# Substitutions in a helical minibinder against a Lactobacillus MarR regulator

The starting design was an 83-residue minibinder that laid its first two helices against a largely helical patch of a MarR family transcriptional regulator from Lactobacillus sp.

Target sequence: MRKLEDHFCFLMYVTSRAIQRAYQPELAEQAITYPQYLVLVLLSEQSHLTVKAIGHWLDLSTGTVTPLLKRMDEEGLVNRQRSQTDERQVEVSITAAGLAKRAAISDLPETLVTQGKLTPEEWTTLTKLINKLMVNLK

Starting binder: NPFLRIMRREIEILERNLEEVEERAESGELSEEEYREEIEEVKEAAEAILKALEKRQRKGKGSDEAFEEAIEYLRDLIEELSQ

Predicted complex (target, then binder):
């Protein structure tokens, strides 16, 4: 039997948390949470998305994604409005204020690259294998 | 290249936000105060994007012509929004 720290699933779990901790100082400066940051990144790459699509992209349940986006709307980071083409759906877009916060920490991924100390080839290989695993587990 | 692509995407979103503010002002949906507040928000976003581009340029990671064009565009926009 392998020790727990040699298990891939354990390594993925603790690595995810370590990444979030590495980002925390910069996120705190903008008074946003890591999930809010991910929403801002997603909306800066996709101009309009439904609440359902955001939940899908981030692998968040309705019970998690809806309150998250409602709070972001209340904070002025996103707009939520009924879709003109399908009233059953709520569409979300980033505001100028949300853009300002996103841009202010646009180099946040470089914090991970700097602290992670992997070679560019190692980063590429790791990312490719994680994506392959993720696709297969869906 | 991926950094500039993301920043250009954010500039496009900013331009749409500005267009929406101007359209609402023309339709009478905004008071003078509300208009100035929304323009200031757009200006702050433009400044944040500009600062991100300038920081990357200082690190020697963004010195191509497209990068400089984005910086010049944002400087001009910020000046225009400042009156």
């Amino acid at each position: 039997m392998r020790k727990l720290e040699d298990h891939f699933c354990f390594l993925m779990y603790v690595t995810s948390r370590a990444i979030q901790r590495a980002y925390q100082p910069e996120l705190a400066e903008q008074a946003i949470t890591y999930p809010q940051y991910l929403v801002l990144v997603l909306l800066s790459e996709q101009s309009h998305l439904t609440v359902k699509a955001i939940g899908h992209w981030l692998d968040l349940s309705t019970g998690t994604v809806t309150p998250l986006l409602k709070r972001m709307d209340e904070e002025g980071l996103v707009n939520r409005q009924r879709s003109q083409t399908d009233e059953r759906q709520v569409e979300v877009s980033i505001t100028a204020a949300g853009l300002a916060k996103r841009a202010a920490i646009s180099d946040l991924p470089e914090t991970l690259v700097t602290q992670g100390k992997l070679t560019p080839e190692e980063w590429t290989t790791l990312t490719k294998l994680i994506n392959k695993l993720m696709v297969n587990l869906k | 290249n991926p950094f500039l692509r993301i920043m250009r995407r954010e500039i496009e979103i900013l331009e749409r936000n500005l267009e929406e503010v101007e359209e609402r002002a023309e339709s009478g949906e905004l008071s003078e105060e509300e208009y100035r507040e929304e323009i200031e928000e757009v200006k702050e976003a433009a400044e944040a994007i500009l600062k991100a581009l300038e920081k990357r340029q200082r690190k020697g990671k963004g010195s191509d012509e497209a990068f400089e064009e984005a910086i010049e565009y944002l400087r001009d926009l910020i000046e225009e929004l400042s009156q």

All structures and outcomes here were computed, and none was checked by experiment.

On binder helix 1, Glu10, Ile13 and Leu14 gathered around target Leu99, with Arg9 reaching target Glu45 and Phe3 resting on target Ser106. On helix 2, Ala45, Ala48 and Ile49 covered a strip formed by target Ala96, Ala100 and Ala103. Farther along, binder Lys55, Arg56, Lys59 and Lys61 formed salt bridges with an acidic patch, target Asp107 and Glu110.

Each variant was made from the current lead, initially this design. Residues below belong to the binder unless marked as the target's.

## 1. Arg9→Tyr

Arg9→Tyr was strongly disfavored by the calculation. This helix 1 arginine had lain against target Glu45 and hydrogen-bonded to its backbone, whereas the variant could not be placed reliably. A rigid, neutral ring probably could not replace a flexible, positive donor beside an acidic residue.

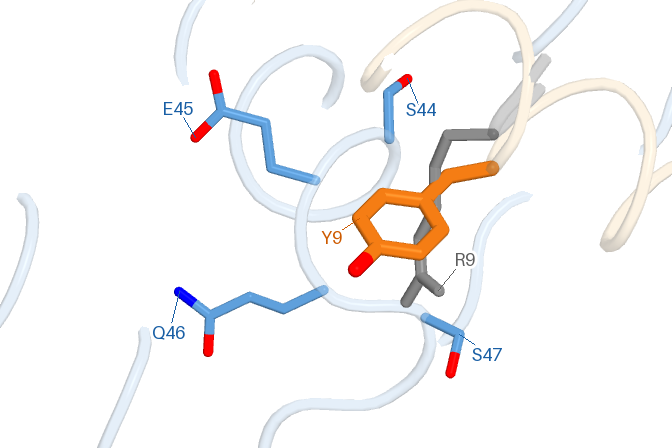
Arg9→Tyr, with the old side chain in gray, the new one in orange, and target Ser44, Glu45, Gln46 and Ser47 in blue. In every panel, a dashed line is a polar contact in that particular model; a bond that most other predictions lack is treated as absent in the text.

## 2. Ala45→Phe

The predicted effect of Ala45→Phe was strongly negative. On helix 2, the alanine had fitted against target Ala96 and Ala100, and with phenylalanine no dependable binding mode emerged. The helices likely approached too closely here to admit a ring.

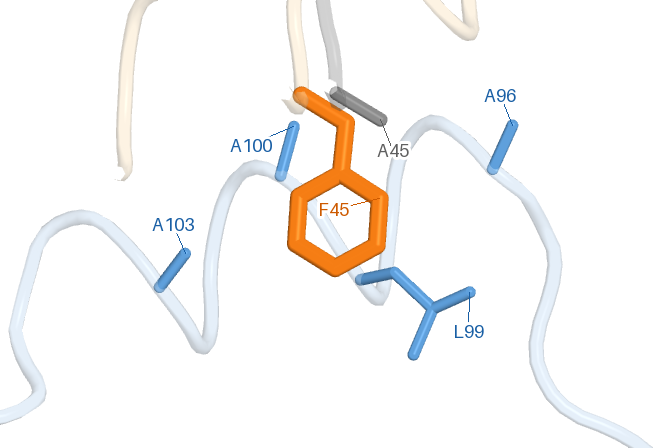
Ala45→Phe beside target Ala96, Leu99, Ala100 and Ala103.

## 3. Arg16→Gln

Arg16→Gln was about neutral by the score and was not kept. The helix 1 arginine had only grazed target Ser47, and glutamine found no consistent partner. Elsewhere, Arg56 gained a salt bridge to target Asp107. Position 16 appeared to contribute little in this design.

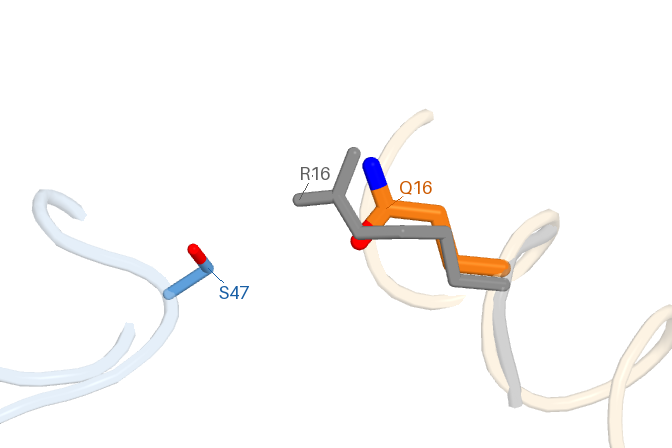
Arg16→Gln near target Ser47.

## 4. Leu14→Gln

Leu14→Gln was far inferior by the score. Leucine had joined helix 1 to target Leu99, and the variant's placement was uncertain. A polar amide was presumably a poor partner for that hydrophobic side chain.

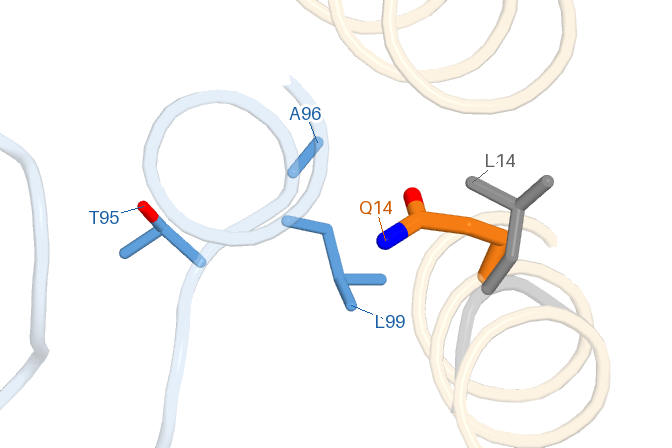
Leu14→Gln, with the variant superimposed on the earlier design's pose, near target Thr95, Ala96 and Leu99.

## 5. Glu10→Val

The calculation favored Glu10→Val, which became the current lead. The helix 1 glutamate had touched target Ser44 and Leu99, hydrogen-bonding to the serine and forming a salt bridge with target Arg102. Valine kept only the leucine contact, while Arg16 gained a hydrogen bond to target Ser47 and Arg56 a salt bridge to target Asp107.

Burying a carboxylate strips away its water, and the glutamate's polar bonds may not have repaid that cost.

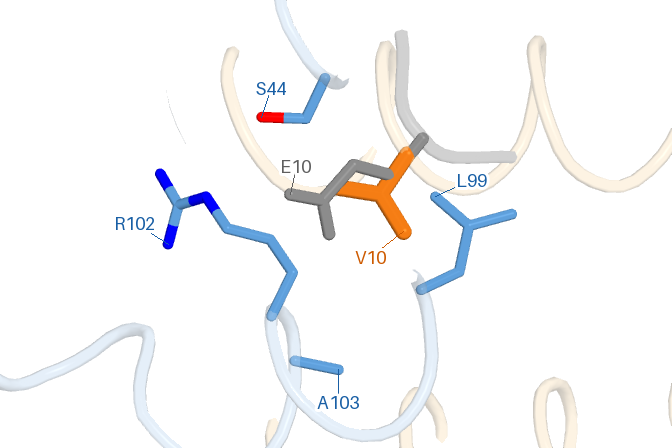
Glu10→Val among target Ser44, Leu99, Arg102 and Ala103.

## 6. Ile6→Val

Ile6→Val had essentially no predicted effect, so the current lead stood. Isoleucine on helix 1 had brushed target Glu45 and Arg102, and valine brushed only the latter. There was apparently little packing to lose at this edge.

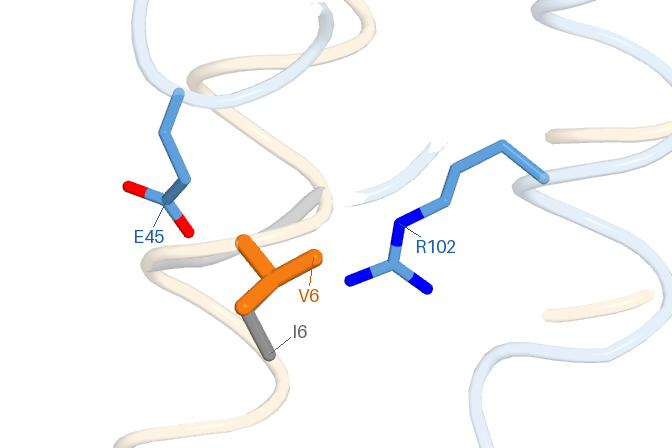
Ile6→Val near target Glu45 and Arg102.

## 7. Ala52→Leu

Ala52→Leu had a large negative predicted effect. The helix 2 alanine had made only faint contact with target Ala103 and Ser106, yet leucine left the binder without a trustworthy placement. The space was probably too tight, since light contact need not mean spare room.

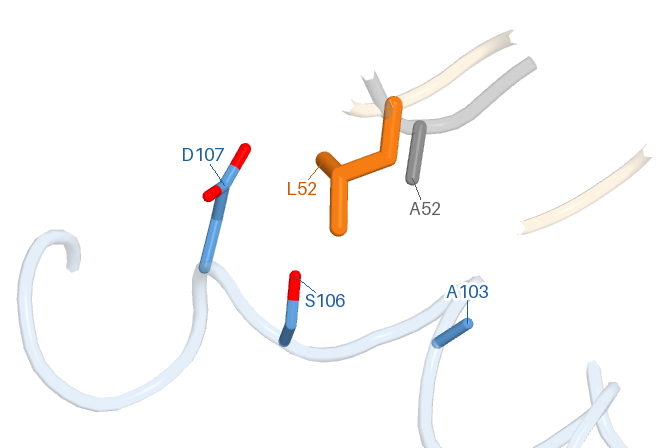
Ala52→Leu facing target Ala103, Ser106 and Asp107.

## 8. Met7→Gln

Met7→Gln was disfavored by the calculation. Methionine on helix 1 had skimmed target Ala103 and Ser106, and glutamine formed a hydrogen bond to that serine. The new bond may have been worth less than methionine's nonpolar bulk, since an amide also bonds well to water.

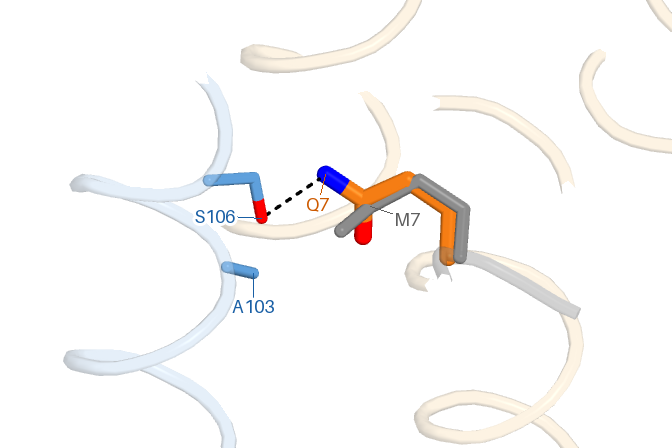
Met7→Gln beside target Ala103 and Ser106.

## 9. Leu14→Ala

The calculation heavily disfavored Leu14→Ala. Without the leucine that had met target Leu99, no reliable complex was predicted. Together with the glutamine result, this suggested that the position needed both size and hydrophobicity.

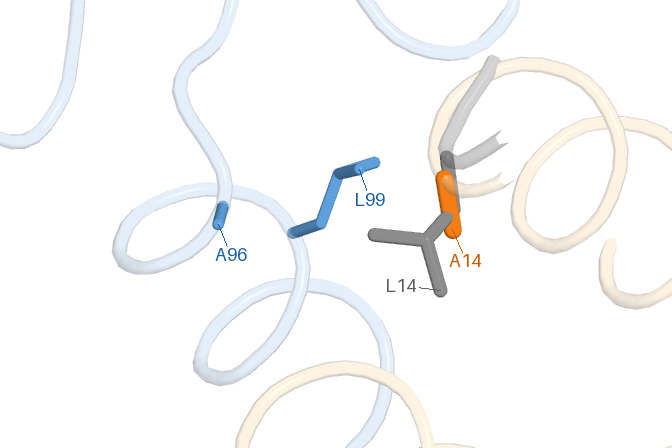
Leu14→Ala near target Ala96 and Leu99.

## 10. Ile6→Gln

Ile6→Gln was superior by the score and was carried forward with Val10. Of isoleucine's light contacts with target Glu45 and Arg102, glutamine retained only the second, and Arg16 lost its hydrogen bond to target Ser47. The contacts did not explain the gain, though a polar side chain may have suited this peripheral site.

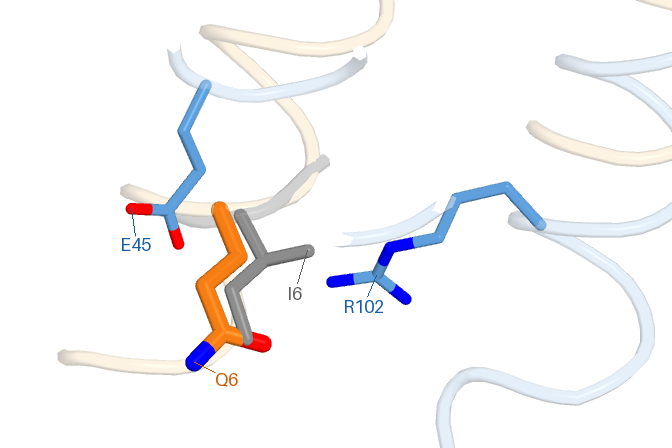
Ile6→Gln alongside target Glu45 and Arg102.

## 11. Met7→His

For Met7→His, the predicted effect was sharply negative. In the current lead, methionine rested against target Ser106, but histidine held no lasting contact. Phe3 also lost that serine and Val10 lost target Leu99, although Ile13 picked up target Ser47. The stiff, polar ring may have shifted helix 1.

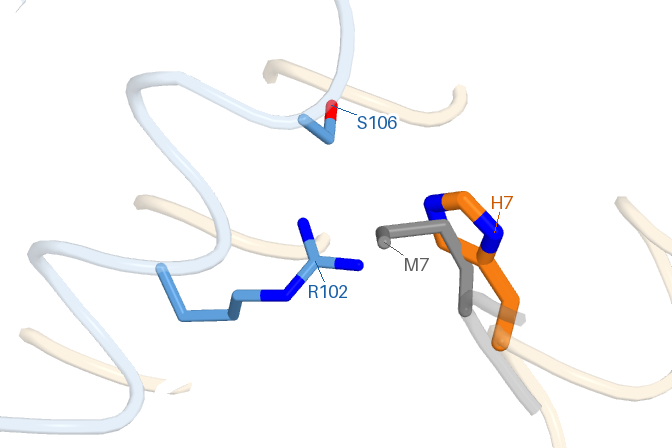
Met7→His near target Arg102 and Ser106.

## 12. Ala52→Glu

Ala52→Glu proved far inferior by the score. Glutamate made more contact than alanine, pressing against target Ala103 and Ala104 and hydrogen-bonding to target Ser106, but its charge sat close to target Asp107. Phe3 and Met7 both lost the serine, while Gln6 settled against target Arg102 and Ile13 against target Ser47. Repulsion and crowding plausibly outweighed the additions.

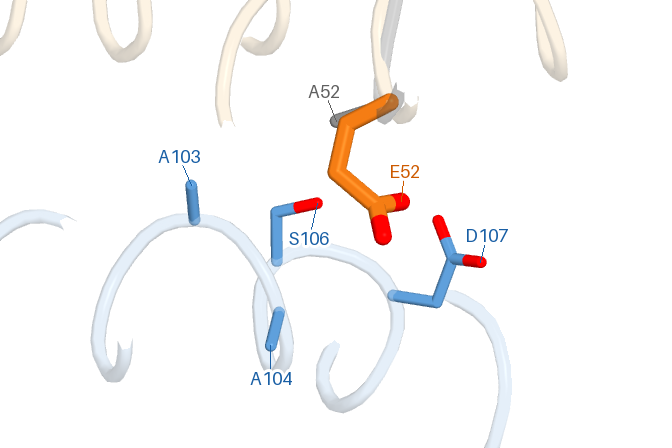
Ala52→Glu facing target Ala103, Ala104, Ser106 and Asp107.

## 13. Met7→Ile

Met7→Ile was strongly disfavored by the calculation. Isoleucine did not maintain methionine's contact with target Ser106, though Arg16 regained its hydrogen bond to target Ser47. With glutamine and histidine also disfavored, the position seemed to want a chain that was at once long, flexible and nonpolar.

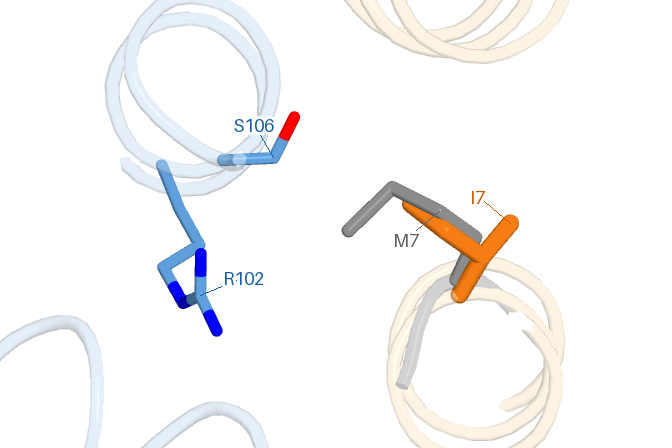
Met7→Ile beside target Arg102 and Ser106.

## 14. Val10→Ile + Ala48→Asn

The predicted effect of Val10→Ile + Ala48→Asn was negative. On helix 1, position 10 exchanged target Leu99 for target Arg102. On helix 2, asparagine kept alanine's contact with target Ala100 and added a hydrogen bond to its backbone. Arg16 also bonded to target Ser47 again. Either lost hydrophobic contact or crowding could have been responsible, but neither substitution was tried alone.

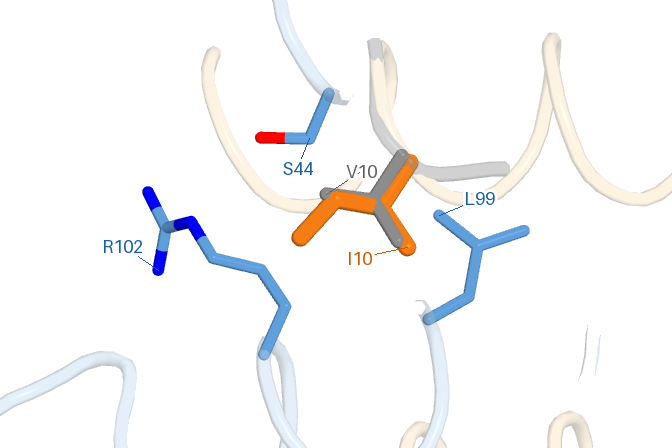
Val10→Ile among target Ser44, Leu99 and Arg102.

## 15. Ala48→Ile

By the score, Ala48→Ile was inferior to the current lead. Isoleucine kept target Ala100 and reached target Ala104, and Arg16 recovered its hydrogen bond to target Ser47. However, Ala45 lost target Ala100, suggesting that the branched side chain propped the helices apart.

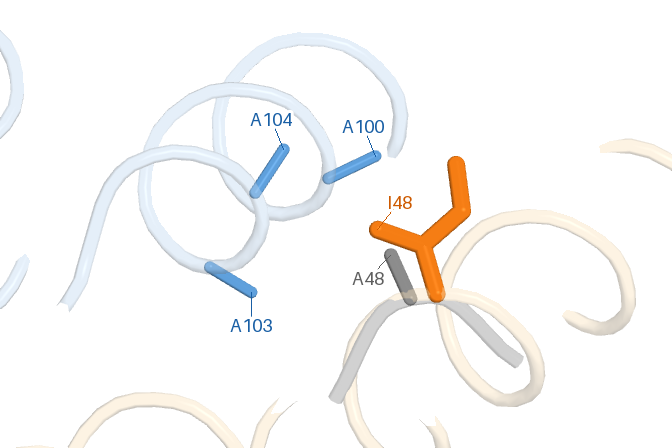
Ala48→Ile opposite target Ala100, Ala103 and Ala104.

## 16. Ile49→Leu

Ile49→Leu had a strongly negative predicted effect. Both isomers met target Ala103 from helix 2, but Val10 lost target Leu99 and Ile13 gained target Ser47. Moving the branch point may have changed how the binder's helices fitted together, although the contacts hardly accounted for so large a drop.

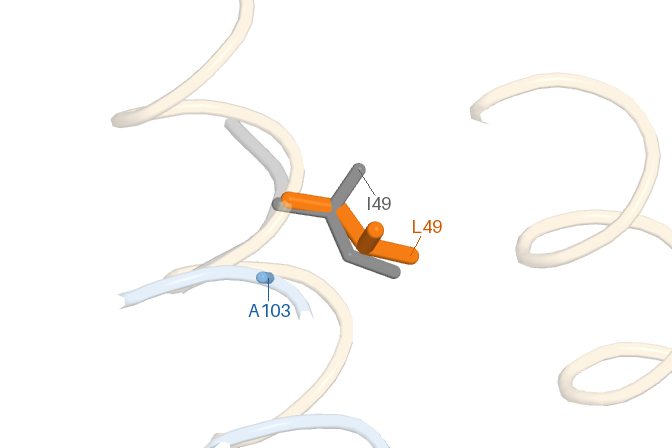
Ile49→Leu next to target Ala103.

## 17. Ala52→Gly

The calculation strongly disfavored Ala52→Gly. Only a faint contact with target Ala103 disappeared, while that with target Ser106 remained, so the contacts explained little. Glycine may have destabilized helix 2. Given the leucine and glutamate results, alanine seemed to balance compactness with helix stability.

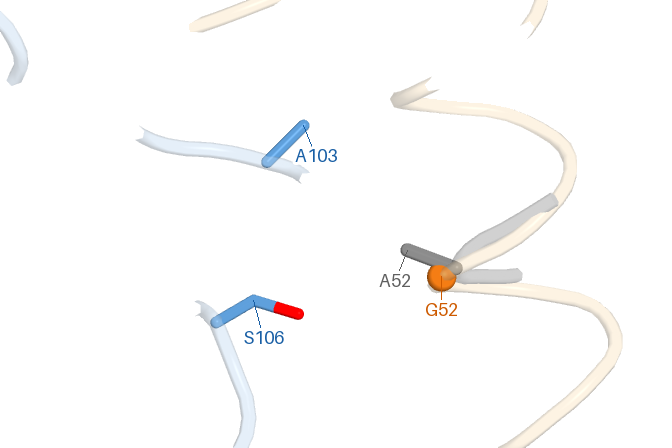
Ala52→Gly facing target Ala103 and Ser106.

## 18. Asn17→Leu

Asn17→Leu was roughly level with the current lead by the score and was not adopted. This helix 1 position gave up a hydrogen bond to the backbone of target Ile94 for nonpolar contact with target Ala96, apparently an even trade.

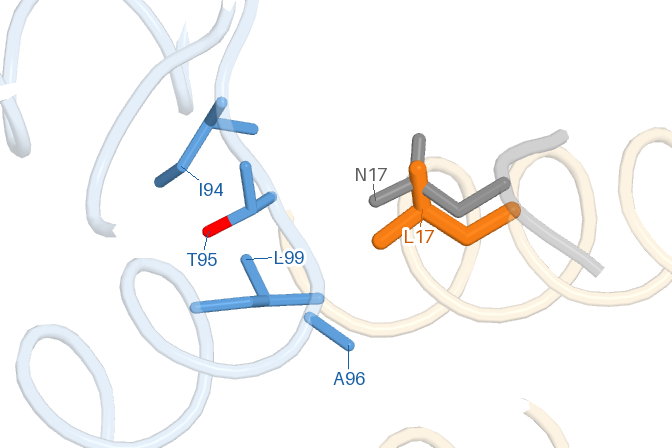
Asn17→Leu near target Ile94, Thr95, Ala96 and Leu99.

## 19. Val10→Phe + Glu41→Lys

Val10→Phe + Glu41→Lys had a positive predicted effect and became the current lead. Where valine had met only target Leu99, phenylalanine spanned target Ser44, Leu99, Arg102 and Ala103. Position 41 on helix 2 merely grazed target Ala96 before and after.

Ile13 gained contact with target Ile94, and Asn17 settled against target Ala96 and hydrogen-bonded to its backbone. Meanwhile, Phe3 and Met7 lost target Ser106, and Leu14 lost target Leu99. The ring's broad packing offered a plausible explanation, but the charge reversal could also have contributed, and no variant separated them.

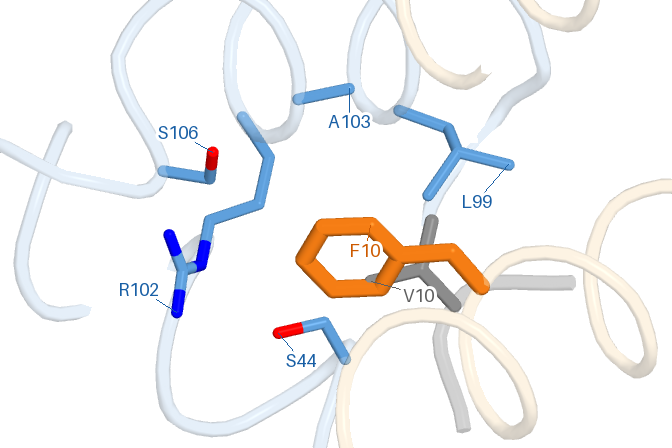
Val10→Phe among target Ser44, Leu99, Arg102, Ala103 and Ser106.

## The resulting design

Variant 19 was the best overall, carrying Ile6→Gln + Glu10→Phe + Glu41→Lys relative to the start. It was far superior to the starting design by the score, and its interface was predicted with confidence.

Final binder: NPFLRQMRRFIEILERNLEEVEERAESGELSEEEYREEIEKVKEAAEAILKALEKRQRKGKGSDEAFEEAIEYLRDLIEELSQ

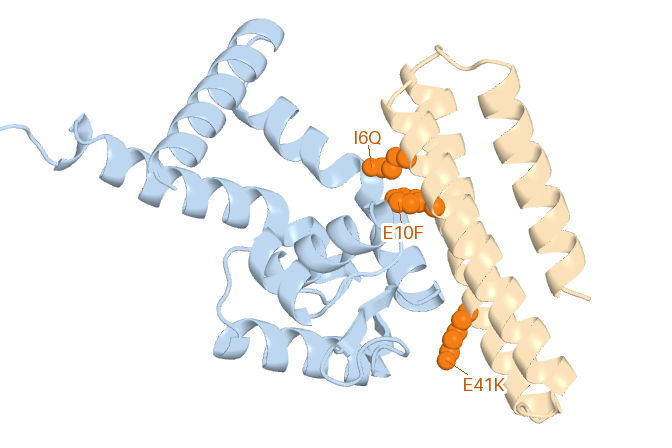
The final complex, with the target in pale blue, the binder in pale orange and the side chains changed from the start as orange spheres.

## What this target wants from a binder

The predictions favored a hydrophobic center around target Leu99, supplied in the final binder by Phe10 and Ile13, with small Ala45 and Ala48 lying against the target's alanine strip. Polar contacts flanked it: Arg9 bonded to the backbone of target Ser44 and Glu45, and Asn17 to that of target Ala96. Positive Lys55 and Arg56 paired with target Asp107 and Glu110, respectively.

The calculation also favored keeping flexible Met7, hydrophobic Leu14, branched Ile49 and compact Ala52. None was a main contact in the final model, but every replacement tried in earlier leads was disfavored. Positions 6, 16 and 17 were more tolerant, with glutamine preferred at 6.

The predictions argued against bulk at 45, 48 or 52, glycine at 52, tyrosine at 9 and negative charge near target Asp107. An added hydrogen bond was not enough to make a substitution favorable, and the fit of the surrounding residues appeared to matter more.